Designing an antibody against a Gfo/Idh/MocA-like oxidoreductase domain

The surface this binder covers is a group of short strands and the loops beside them, with an exposed tryptophan, a valine, a proline and a histidine in the middle and acidic residues around the rim. It belongs to a Gfo/Idh/MocA-like oxidoreductase N-terminal domain-containing protein from Alphaproteobacteria, and the sequence may represent just one domain. The binder is an antibody Fv. All structures and effects described here come from computation, not from experiment.

Target sequence: MNSKTIWVGVIGAGGNTRARHIPGLQVLPGVEIVAVANRTPRSGKRVADEFAIPHLADDWRAIIDDDGIDAVCIGTPGRICTPR

Starting binder: VH: EVQLVESGGGLVQPDGSLRLSCAVSGYTSKGFVLFNWIRQTPGKGLEWVASVSKGGRANYNPSVKGRITISRDGSKNTFYLQMNSLRAEDTAVYYCAKDVVLNGSLVTDVWGQGTLVTVSS VL: DIQLTQSPSSLSASVGDRVTITCRASKSIKSSFLNSLNWYQQKPGRAPKLLIYAASKLQSGVPSRFSGSGSGTDFTLTISSLQPEDFATYYCQQYSLSSSTFGQGTKVEIK

Here is the predicted structure of the unmutated complex.
């Protein structure tokens, strides 16, 4: 298998990340967003519900530490997705 | 309501091959979806075999590595378990199952009825 | 990988009894959204049915006599007052995105 679908976690899904980066990722073949962690539980839940993301993490370290997540996208301004 | 129906079970000789199918109905979610094969024997109980996401990411129990492949049809209403080099210990009832989102977590909650695979010579 | 050991392997009980089943993990199950301990009920000839997820959360439609507790390596399923429909086999499961493991099961039989 020369290619496979990657599982992406998103940290800090604020304005531009929510409006542009998540929709852009979700249309890419071979990319699935599996988790989101925001600074507050309320804002994270809003993003998870809006984009049908299955895991809402209270702690961004859970996303960094999970062996099943292939890449992490950090939504602080100027950040881009980094392969793991 | 979501329903899963397994098919393709039966009697097969050792070192043989068999393909199981899981037909999924009543499912319309556009988000992340994960499907599973889980098997059961009287002696070992329940054993997770493999999973595949809507986008095709597959994961396998190490005990079946190299002999078993999980996949989805391009239509995404059916997923499969291809089993090769079958052994007596692969004799089991095979369930297909779907994960659902409950309070911000995935959990395996929807199961099919099971299909029996018997490996004997 | 995590191995799960249930205790007891079987038990006999009467209607109305309080039943406690334990599940011990070989490694700590870190409380996270991506890694959880679940409980299932299975009757002969039928697929498993989810009772408890995330160690202690009751699935919709499951009677309140079922409860789960525990963290780390030690988890418990409790049936506060056993009913005739509760005679079944119970399994714990450790779930993660990329794998899962089940306990060997606990059969609850009528005394």
């Amino acid at each position: 298998m020369n290619s496979k679908t990657i599982w992406v976690g998103v940290i800090g899904a604020g304005g531009n990340t929510r409006a542009r980066h998540i929709p852009g990722l979700q249309v890419l073949p071979g990319v699935e967003i599996v988790a989101v962690a925001n600074r507050t539980p309320r804002s994270g839940k809003r993003v998870a519900d809006e984009f049908a993301i299955p895991h809402l993490a209270d702690d961004w370290r859970a996303i960094i530490d999970d062996d099943g997540i292939d890449a992490v996208c950090i939504g602080t301004p100027g950040r881009i997705c980094t392969p793991r | 309501e979501v329903q899963l129906v397994e098919s393709g079970g039966g009697l097969v000789q050792p070192d043989g091959s068999l393909r199981l199918s899981c037909a999924v109905s009543g499912y319309t979610s556009k988000g992340f979806v994960l499907f599973n094969w889980i098997r059961q024997t009287p002696g070992k109980g329940l054993e997770w075999v493999a999973s595949v996401s809507k986008g095709g990411r597959a994961n396998y129990n190490p005990s079946v590595k190299g002999r078993i492949t999980i996949s989805r049809d391009g239509s995404k209403n059916t997923f499969y378990l291809q089993m090769n080099s079958l052994r007596a210990e692969d004799t089991a009832v095979y369930y297909c199952a779907k994960d659902v989102v409950l309070n911000g977590s995935l959990v395996t909650d929807v199961w099919g009825q099971g299909t029996l695979v018997t490996v004997s010579s | 990988d995590i191995q799960l050991t249930q205790s007891p392997s079987s038990l006999s009980a009467s209607v109305g009894d309080r039943v406690t089943i334990t599940c011990r993990a070989s490694k700590s199950i870190k409380s996270s959204f991506l890694n959880s301990l679940n409980w299932y009920q299975q009757k002969p000839g039928r697929a498993p049915k989810l009772l408890i997820y995330a160690a202690s959360k009751l699935q919709s439609g499951v009677p309140s006599r079922f409860s789960g507790s525990g963290s780390g390596t030690d988890f418990t399923l409790t049936i506060s007052s056993l009913q005739p429909e509760d005679f079944a086999t119970y399994y714990c499961q450790q779930y993660s995105l990329s794998s899962s493991t089940f306990g060997q099961g606990t059969k609850v039989e009528i005394k």

Binder residues carry H: for the heavy chain or L: for the light chain, and target residues have no prefix. Numbering is sequential along each chain, not by an antibody scheme. Each step makes one mutation in the running best, initially the starting binder.

Step 1. L:L97N changes a CDR-L3 leucine that rests against Trp7, Val34 and His55. In comparison to the running best, the binder carrying L:L97N shows a large predicted loss of affinity. The variant cannot be placed on the target with confidence, so its contacts are unknown. Asparagine is close to leucine in size, but its amide needs hydrogen-bond partners, which this largely nonpolar patch probably fails to supply. Leucine stays.

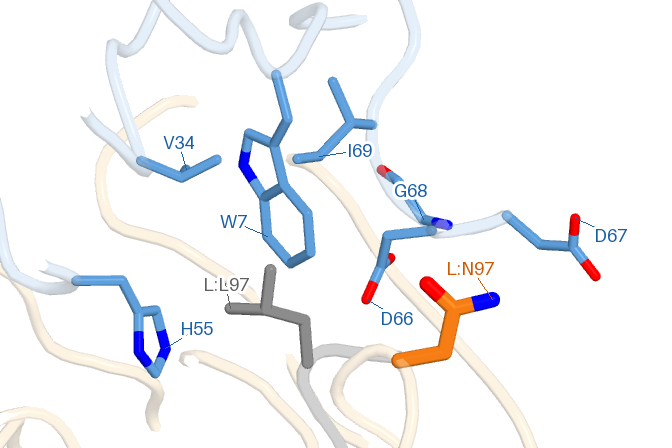
L:L97N, laid onto the earlier pose near Trp7, Val34 and His55, with the old side chain gray, the new one orange and target residues blue. Each close-up shows one of several predicted models, with close polar atoms joined by dashes; some don't hold up in repeat predictions, and the text doesn't count them.

Step 2. H:F32W enlarges a CDR-H1 ring that sits among Trp7, Glu32, Val34 and Pro54. With H:F32W in place, the binder is predicted to underperform the running best. No reliable pose emerges. A plausible reading is that phenylalanine already fills this space and the wider indole does not fit, so phenylalanine is kept.

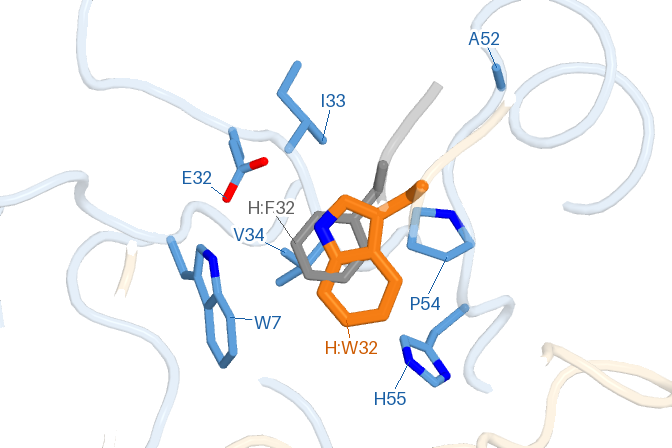
H:F32W with Trp7, Glu32, Val34 and Pro54.

Step 3. H:S53Y replaces a CDR-H2 serine that touches Trp7 and hydrogen-bonds to Glu32. The H:S53Y variant is set against the running best, and its computed binding is inferior. Its position on the target is again uncertain. Both residues have a hydroxyl, but tyrosine holds it much farther from the backbone, so it may overshoot Glu32 while crowding Trp7. Serine remains.

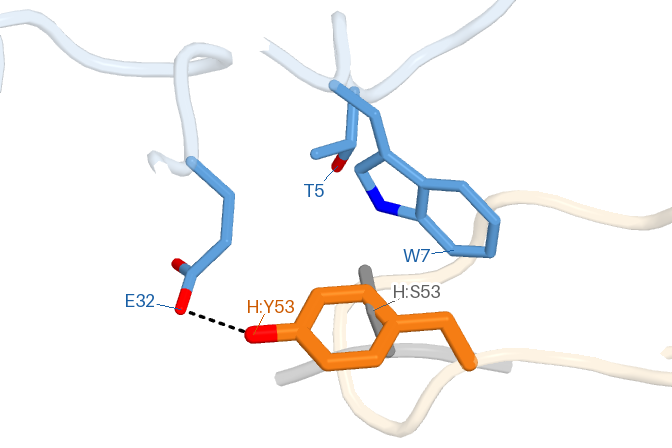
H:S53Y with Thr5, Trp7 and Glu32.

Step 4. H:R57V alters a CDR-H2 arginine that lies along Thr5 and Trp7, hydrogen-bonds to the Gly68 backbone and forms a salt bridge with Asp70. Following H:R57V, the complex shows severely impaired binding in the prediction, and the model settles on no dependable arrangement. Valine lacks arginine's reach, charge and hydrogen-bond donors. Any of these losses could matter, and this mutation cannot separate them. Arginine is retained.

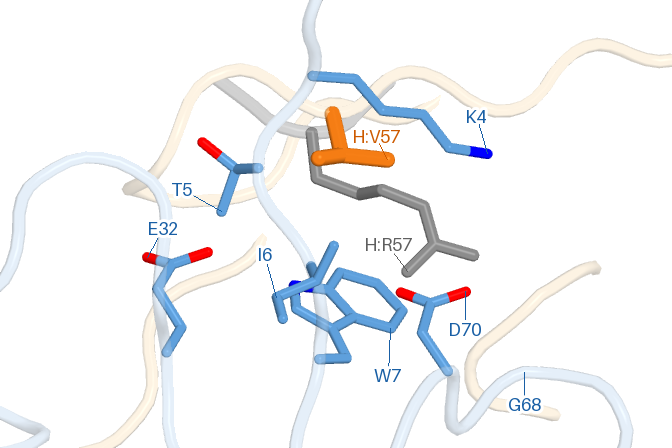
H:R57V, laid onto the earlier pose near Thr5, Trp7, Gly68 and Asp70.

Step 5. H:L34D puts a carboxylate in place of a CDR-H1 leucine whose only target partner is Trp7. The modeled complex suggests that H:L34D loosens binding greatly versus the running best. There is no trustworthy pose to inspect, but burying a negative charge against an indole is probably costly, since aspartate must give up its water. A residue with few contacts can still be demanding. Leucine stays.

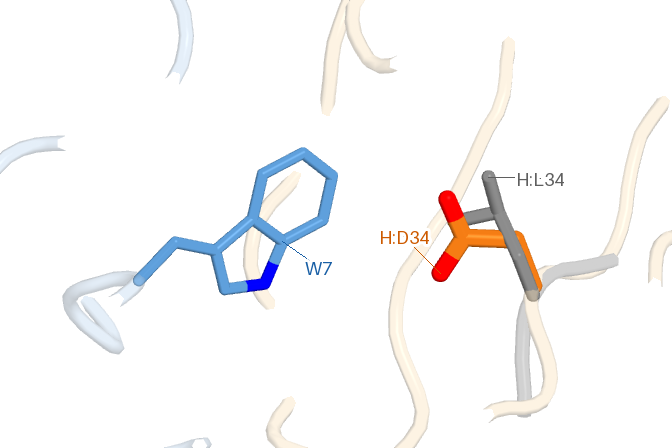
H:L34D, laid onto the earlier pose beside Trp7.

Step 6. H:G104Y adds a side chain to a CDR-H3 glycine that meets the target through a backbone-to-backbone hydrogen bond with Leu56. H:G104Y is likely an improvement in predicted binding. The backbone bond survives, while the tyrosine lies against Leu56 and the helix residues Lys45, Ala48 and Asp49, and hydrogen-bonds to Asp49. Elsewhere, L:Leu34 picks up Ile69, and L:Phe33 loses its packing with Leu56 and Ala57. The gain probably comes from covering helix surface that glycine leaves bare. This variant becomes the running best.

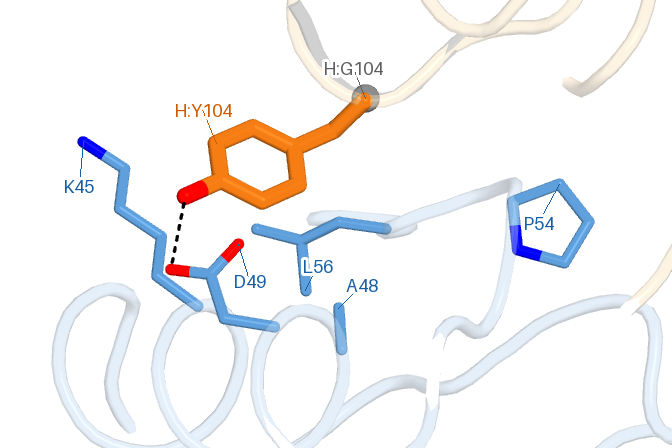
H:G104Y with Lys45, Ala48, Asp49, Pro54 and Leu56.

Step 7. H:S105R changes the next CDR-H3 residue, whose backbone now hydrogen-bonds to that of Pro54. In comparison to the running best, the binder carrying H:S105R shows a computed gain in affinity. Arginine makes the same backbone bond and nothing new, so the contacts do not explain the result. An effect on loop shape or a longer-range attraction to the acidic rim is possible. The mutation is carried forward.

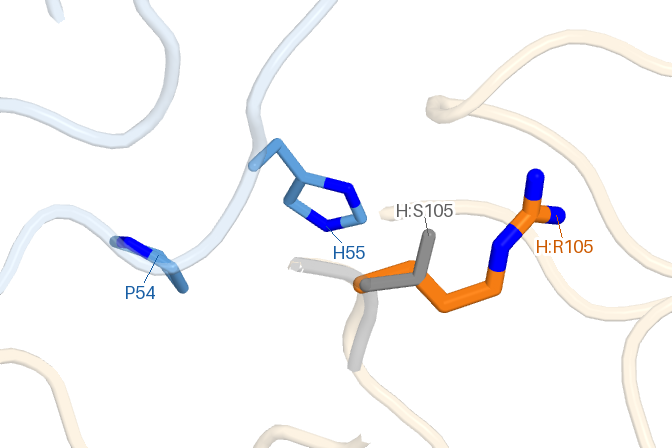
H:S105R with Pro54 and His55.

Step 8. L:F33Q replaces a CDR-L1 phenylalanine that touches Ala57 in the current model, a contact that comes and goes between models. With L:F33Q in place, the binder is predicted to outperform the running best. Glutamine rests against the helix residue Ala62 instead. A flexible polar side chain may suit this edge better than a large nonpolar ring, though so small a change in contacts is thin evidence. L:F33Q joins the running best.

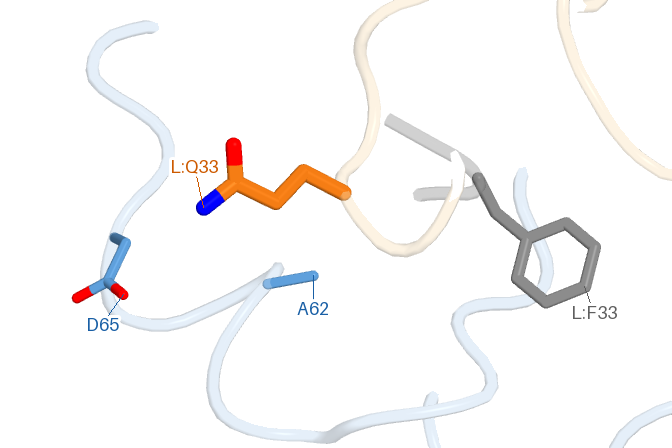
L:F33Q near Ala62 and Asp65, with the old binder laid onto the new pose.

Step 9. H:A58T changes a CDR-H2 alanine with no lasting target contact. The H:A58T variant is set against the running best, and its predicted binding is essentially indistinguishable. Threonine finds no steady partner either, which presumably leaves its extra hydroxyl and methyl with little to contribute. Alanine is kept.

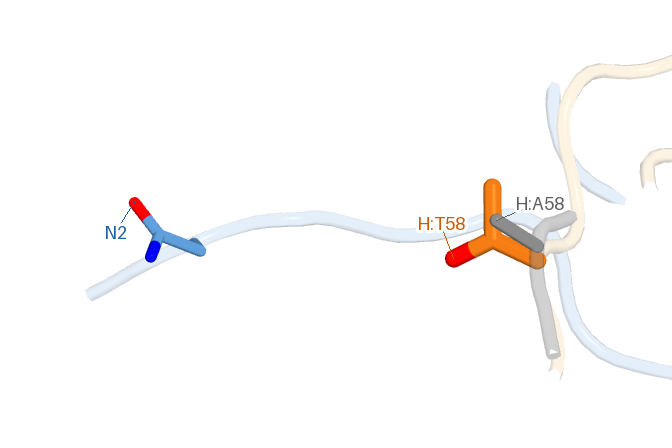
H:A58T with Asn2.

Step 10. H:Y104H swaps the ring that covers Lys45, Ala48, Asp49 and Leu56 and hydrogen-bonds to Asp49. Following H:Y104H, the modeled complex shows sharply impaired binding. Histidine still hydrogen-bonds to Asp49, but the packing and the backbone bond with Leu56 are gone. The Asp49 bond therefore seems insufficient by itself: tyrosine's value probably lies in its larger, less polar ring and in keeping the backbone paired with the strand. Tyrosine stays.

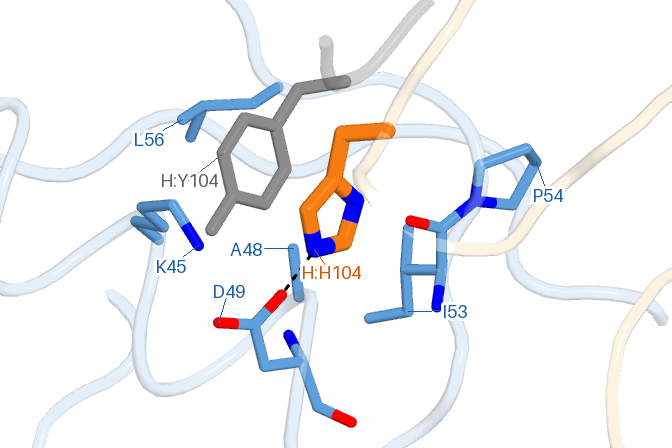
H:Y104H with Lys45, Ala48, Asp49 and Leu56.

Step 11. H:K54D reverses the charge of a CDR-H2 lysine that only grazes Glu32. The modeled complex suggests that H:K54D does not appreciably change binding. Aspartate grazes Glu32 in the same way. Opposite charges giving similar results imply that this side chain is too loosely engaged for its charge to count. Lysine remains.

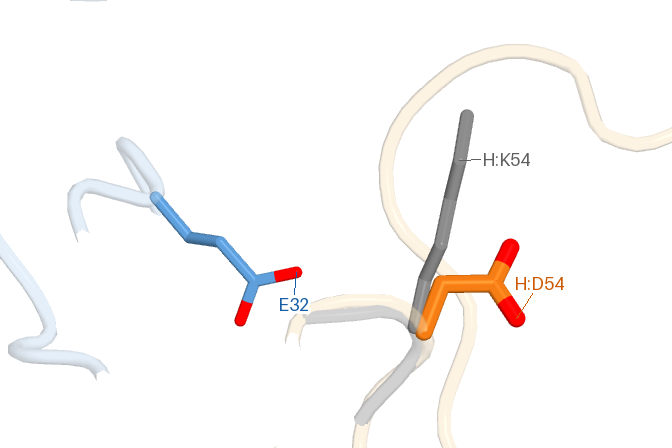
H:K54D beside Glu32.

Step 12. L:Q59K adds a positive charge in CDR-L2, where glutamine has no consistent contact with the target. L:Q59K is likely a wash for predicted binding. Lysine also stays out of contact, and is probably too distant for its charge to help. The mutation is not adopted.

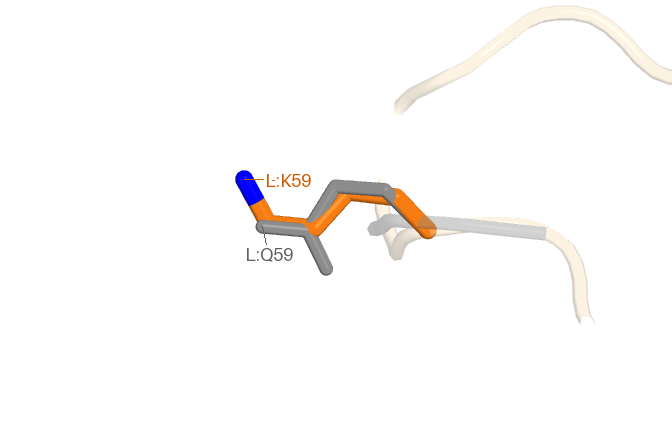
L:Q59K, with no target residue close enough to be drawn.

Step 13. H:K54F returns to the lysine at the fringe of Glu32, this time with an aromatic ring. In comparison to the running best, the binder carrying H:K54F shows no real change in computed affinity. Phenylalanine, too, only brushes Glu32. Basic, acidic and aromatic residues all fare alike here, suggesting a side chain that faces mostly solvent. Lysine is kept.

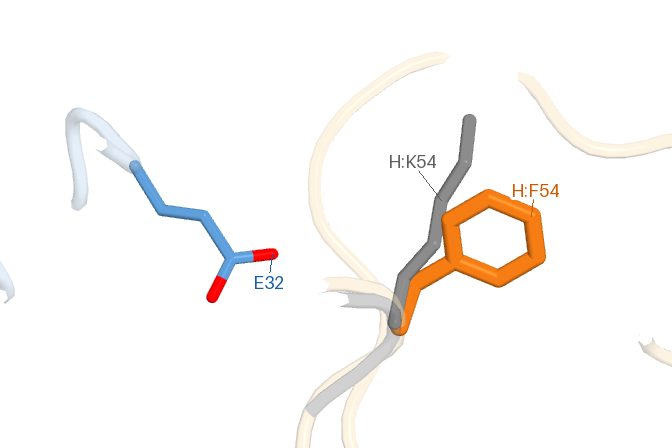
H:K54F beside Glu32.

Step 14. H:V101I adds one carbon to a CDR-H3 valine that leans on Pro54. With H:V101I in place, the binder is predicted to roughly match the running best. Isoleucine meets the same proline and reaches nothing further, so either branched nonpolar residue appears adequate. Valine stays.

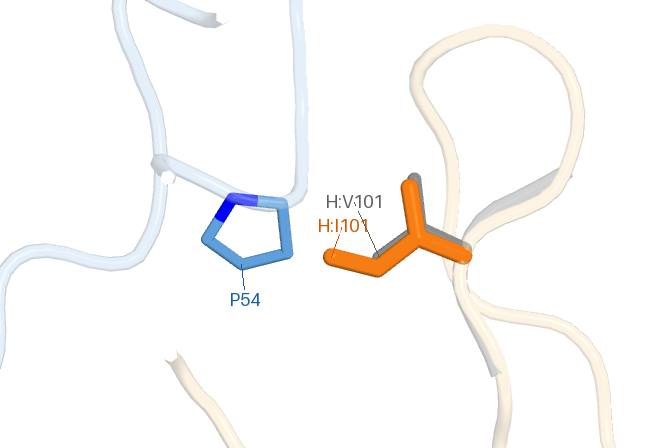
H:V101I with Pro54.

Step 15. H:G55A adds a methyl to a CDR-H2 glycine whose backbone hydrogen-bonds to Thr5 and Glu32. The H:G55A variant is set against the running best, and its modeled binding is about the same. The backbone bonds persist and alanine also touches Glu32, apparently too lightly to matter. Glycine is retained.

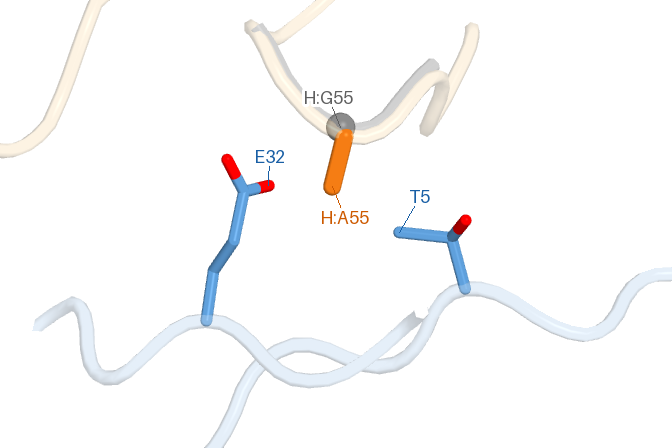
H:G55A with Thr5 and Glu32.

Step 16. L:L97M revisits the CDR-L3 leucine, which now contacts Ile69 as well as Trp7, Val34 and His55. Following L:L97M, the complex shows essentially unchanged predicted binding. Methionine keeps Trp7, Val34 and His55 but loses Ile69, while L:Gln33 gains contact with Leu56. Taken with the asparagine result, this suggests that the site needs nonpolar bulk more than one exact shape. Leucine remains.

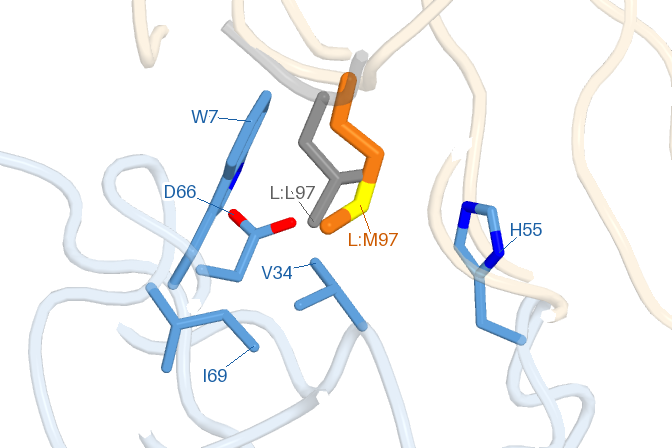
L:L97M with Trp7, Val34, His55 and Ile69.

Step 17. L:S32R lengthens a CDR-L1 serine that just skims Asp58 and Ala62. The modeled complex suggests that L:S32R leaves binding about where it is. Arginine lies against Asp59 and forms a salt bridge with it, but also comes close to the like charge of Arg61. Attraction and repulsion may cancel, and exposed salt bridges often contribute little anyway. Serine is kept.

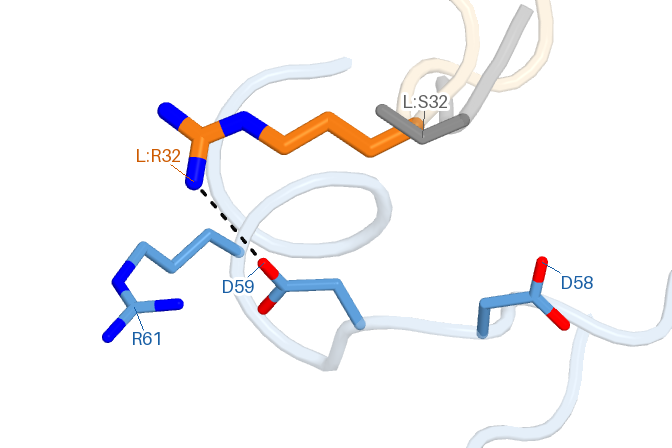
L:S32R with Asp58, Asp59 and Arg61.

The overall best design carries H:G104Y, H:S105R and L:F33Q. It is predicted to bind far better than the starting binder, although its modeled interface is only moderately confident.

Final binder: VH: EVQLVESGGGLVQPDGSLRLSCAVSGYTSKGFVLFNWIRQTPGKGLEWVASVSKGGRANYNPSVKGRITISRDGSKNTFYLQMNSLRAEDTAVYYCAKDVVLNYRLVTDVWGQGTLVTVSS VL: DIQLTQSPSSLSASVGDRVTITCRASKSIKSSQLNSLNWYQQKPGRAPKLLIYAASKLQSGVPSRFSGSGSGTDFTLTISSLQPEDFATYYCQQYSLSSSTFGQGTKVEIK

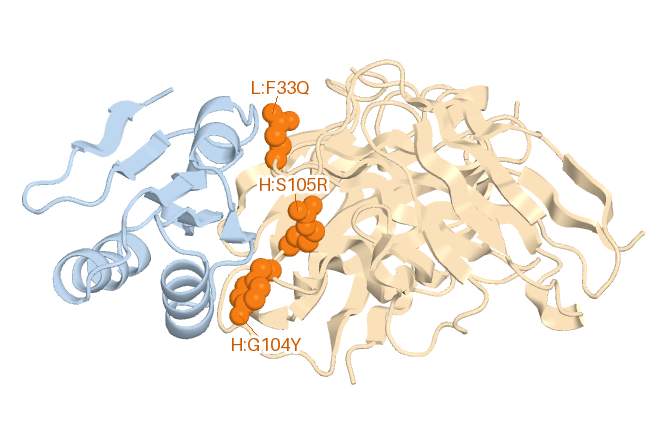
The whole final complex, with the target pale blue, the binder pale orange and side chains that differ from the start as orange spheres.

The predictions favor a close-fitting nonpolar cover over Trp7, Val34, Pro54 and His55: phenylalanine at H:32, leucine at H:34, leucine or methionine at L:97, and valine or isoleucine at H:101. H:Leu106 and L:Leu34 also sit on this surface but are untested. Beside it, they favor a small serine at H:53 to bond with Glu32 and a long arginine at H:57 to reach Gly68 and Asp70, with glycine or alanine at H:55 making backbone bonds.

The computed gains come from around this center. Tyrosine at H:104 covers the Lys45 to Asp49 helix while its backbone pairs with Leu56, and arginine at H:105 and glutamine at L:33 are preferred for less clear reasons. The predictions argue against polar or charged replacements for the leucines on Trp7, bulkier residues at H:32 and H:53, a short nonpolar residue at H:57, and histidine at H:104. The changes tried at H:54, H:58, L:32 and L:59 make little predicted difference, even when one adds a salt bridge.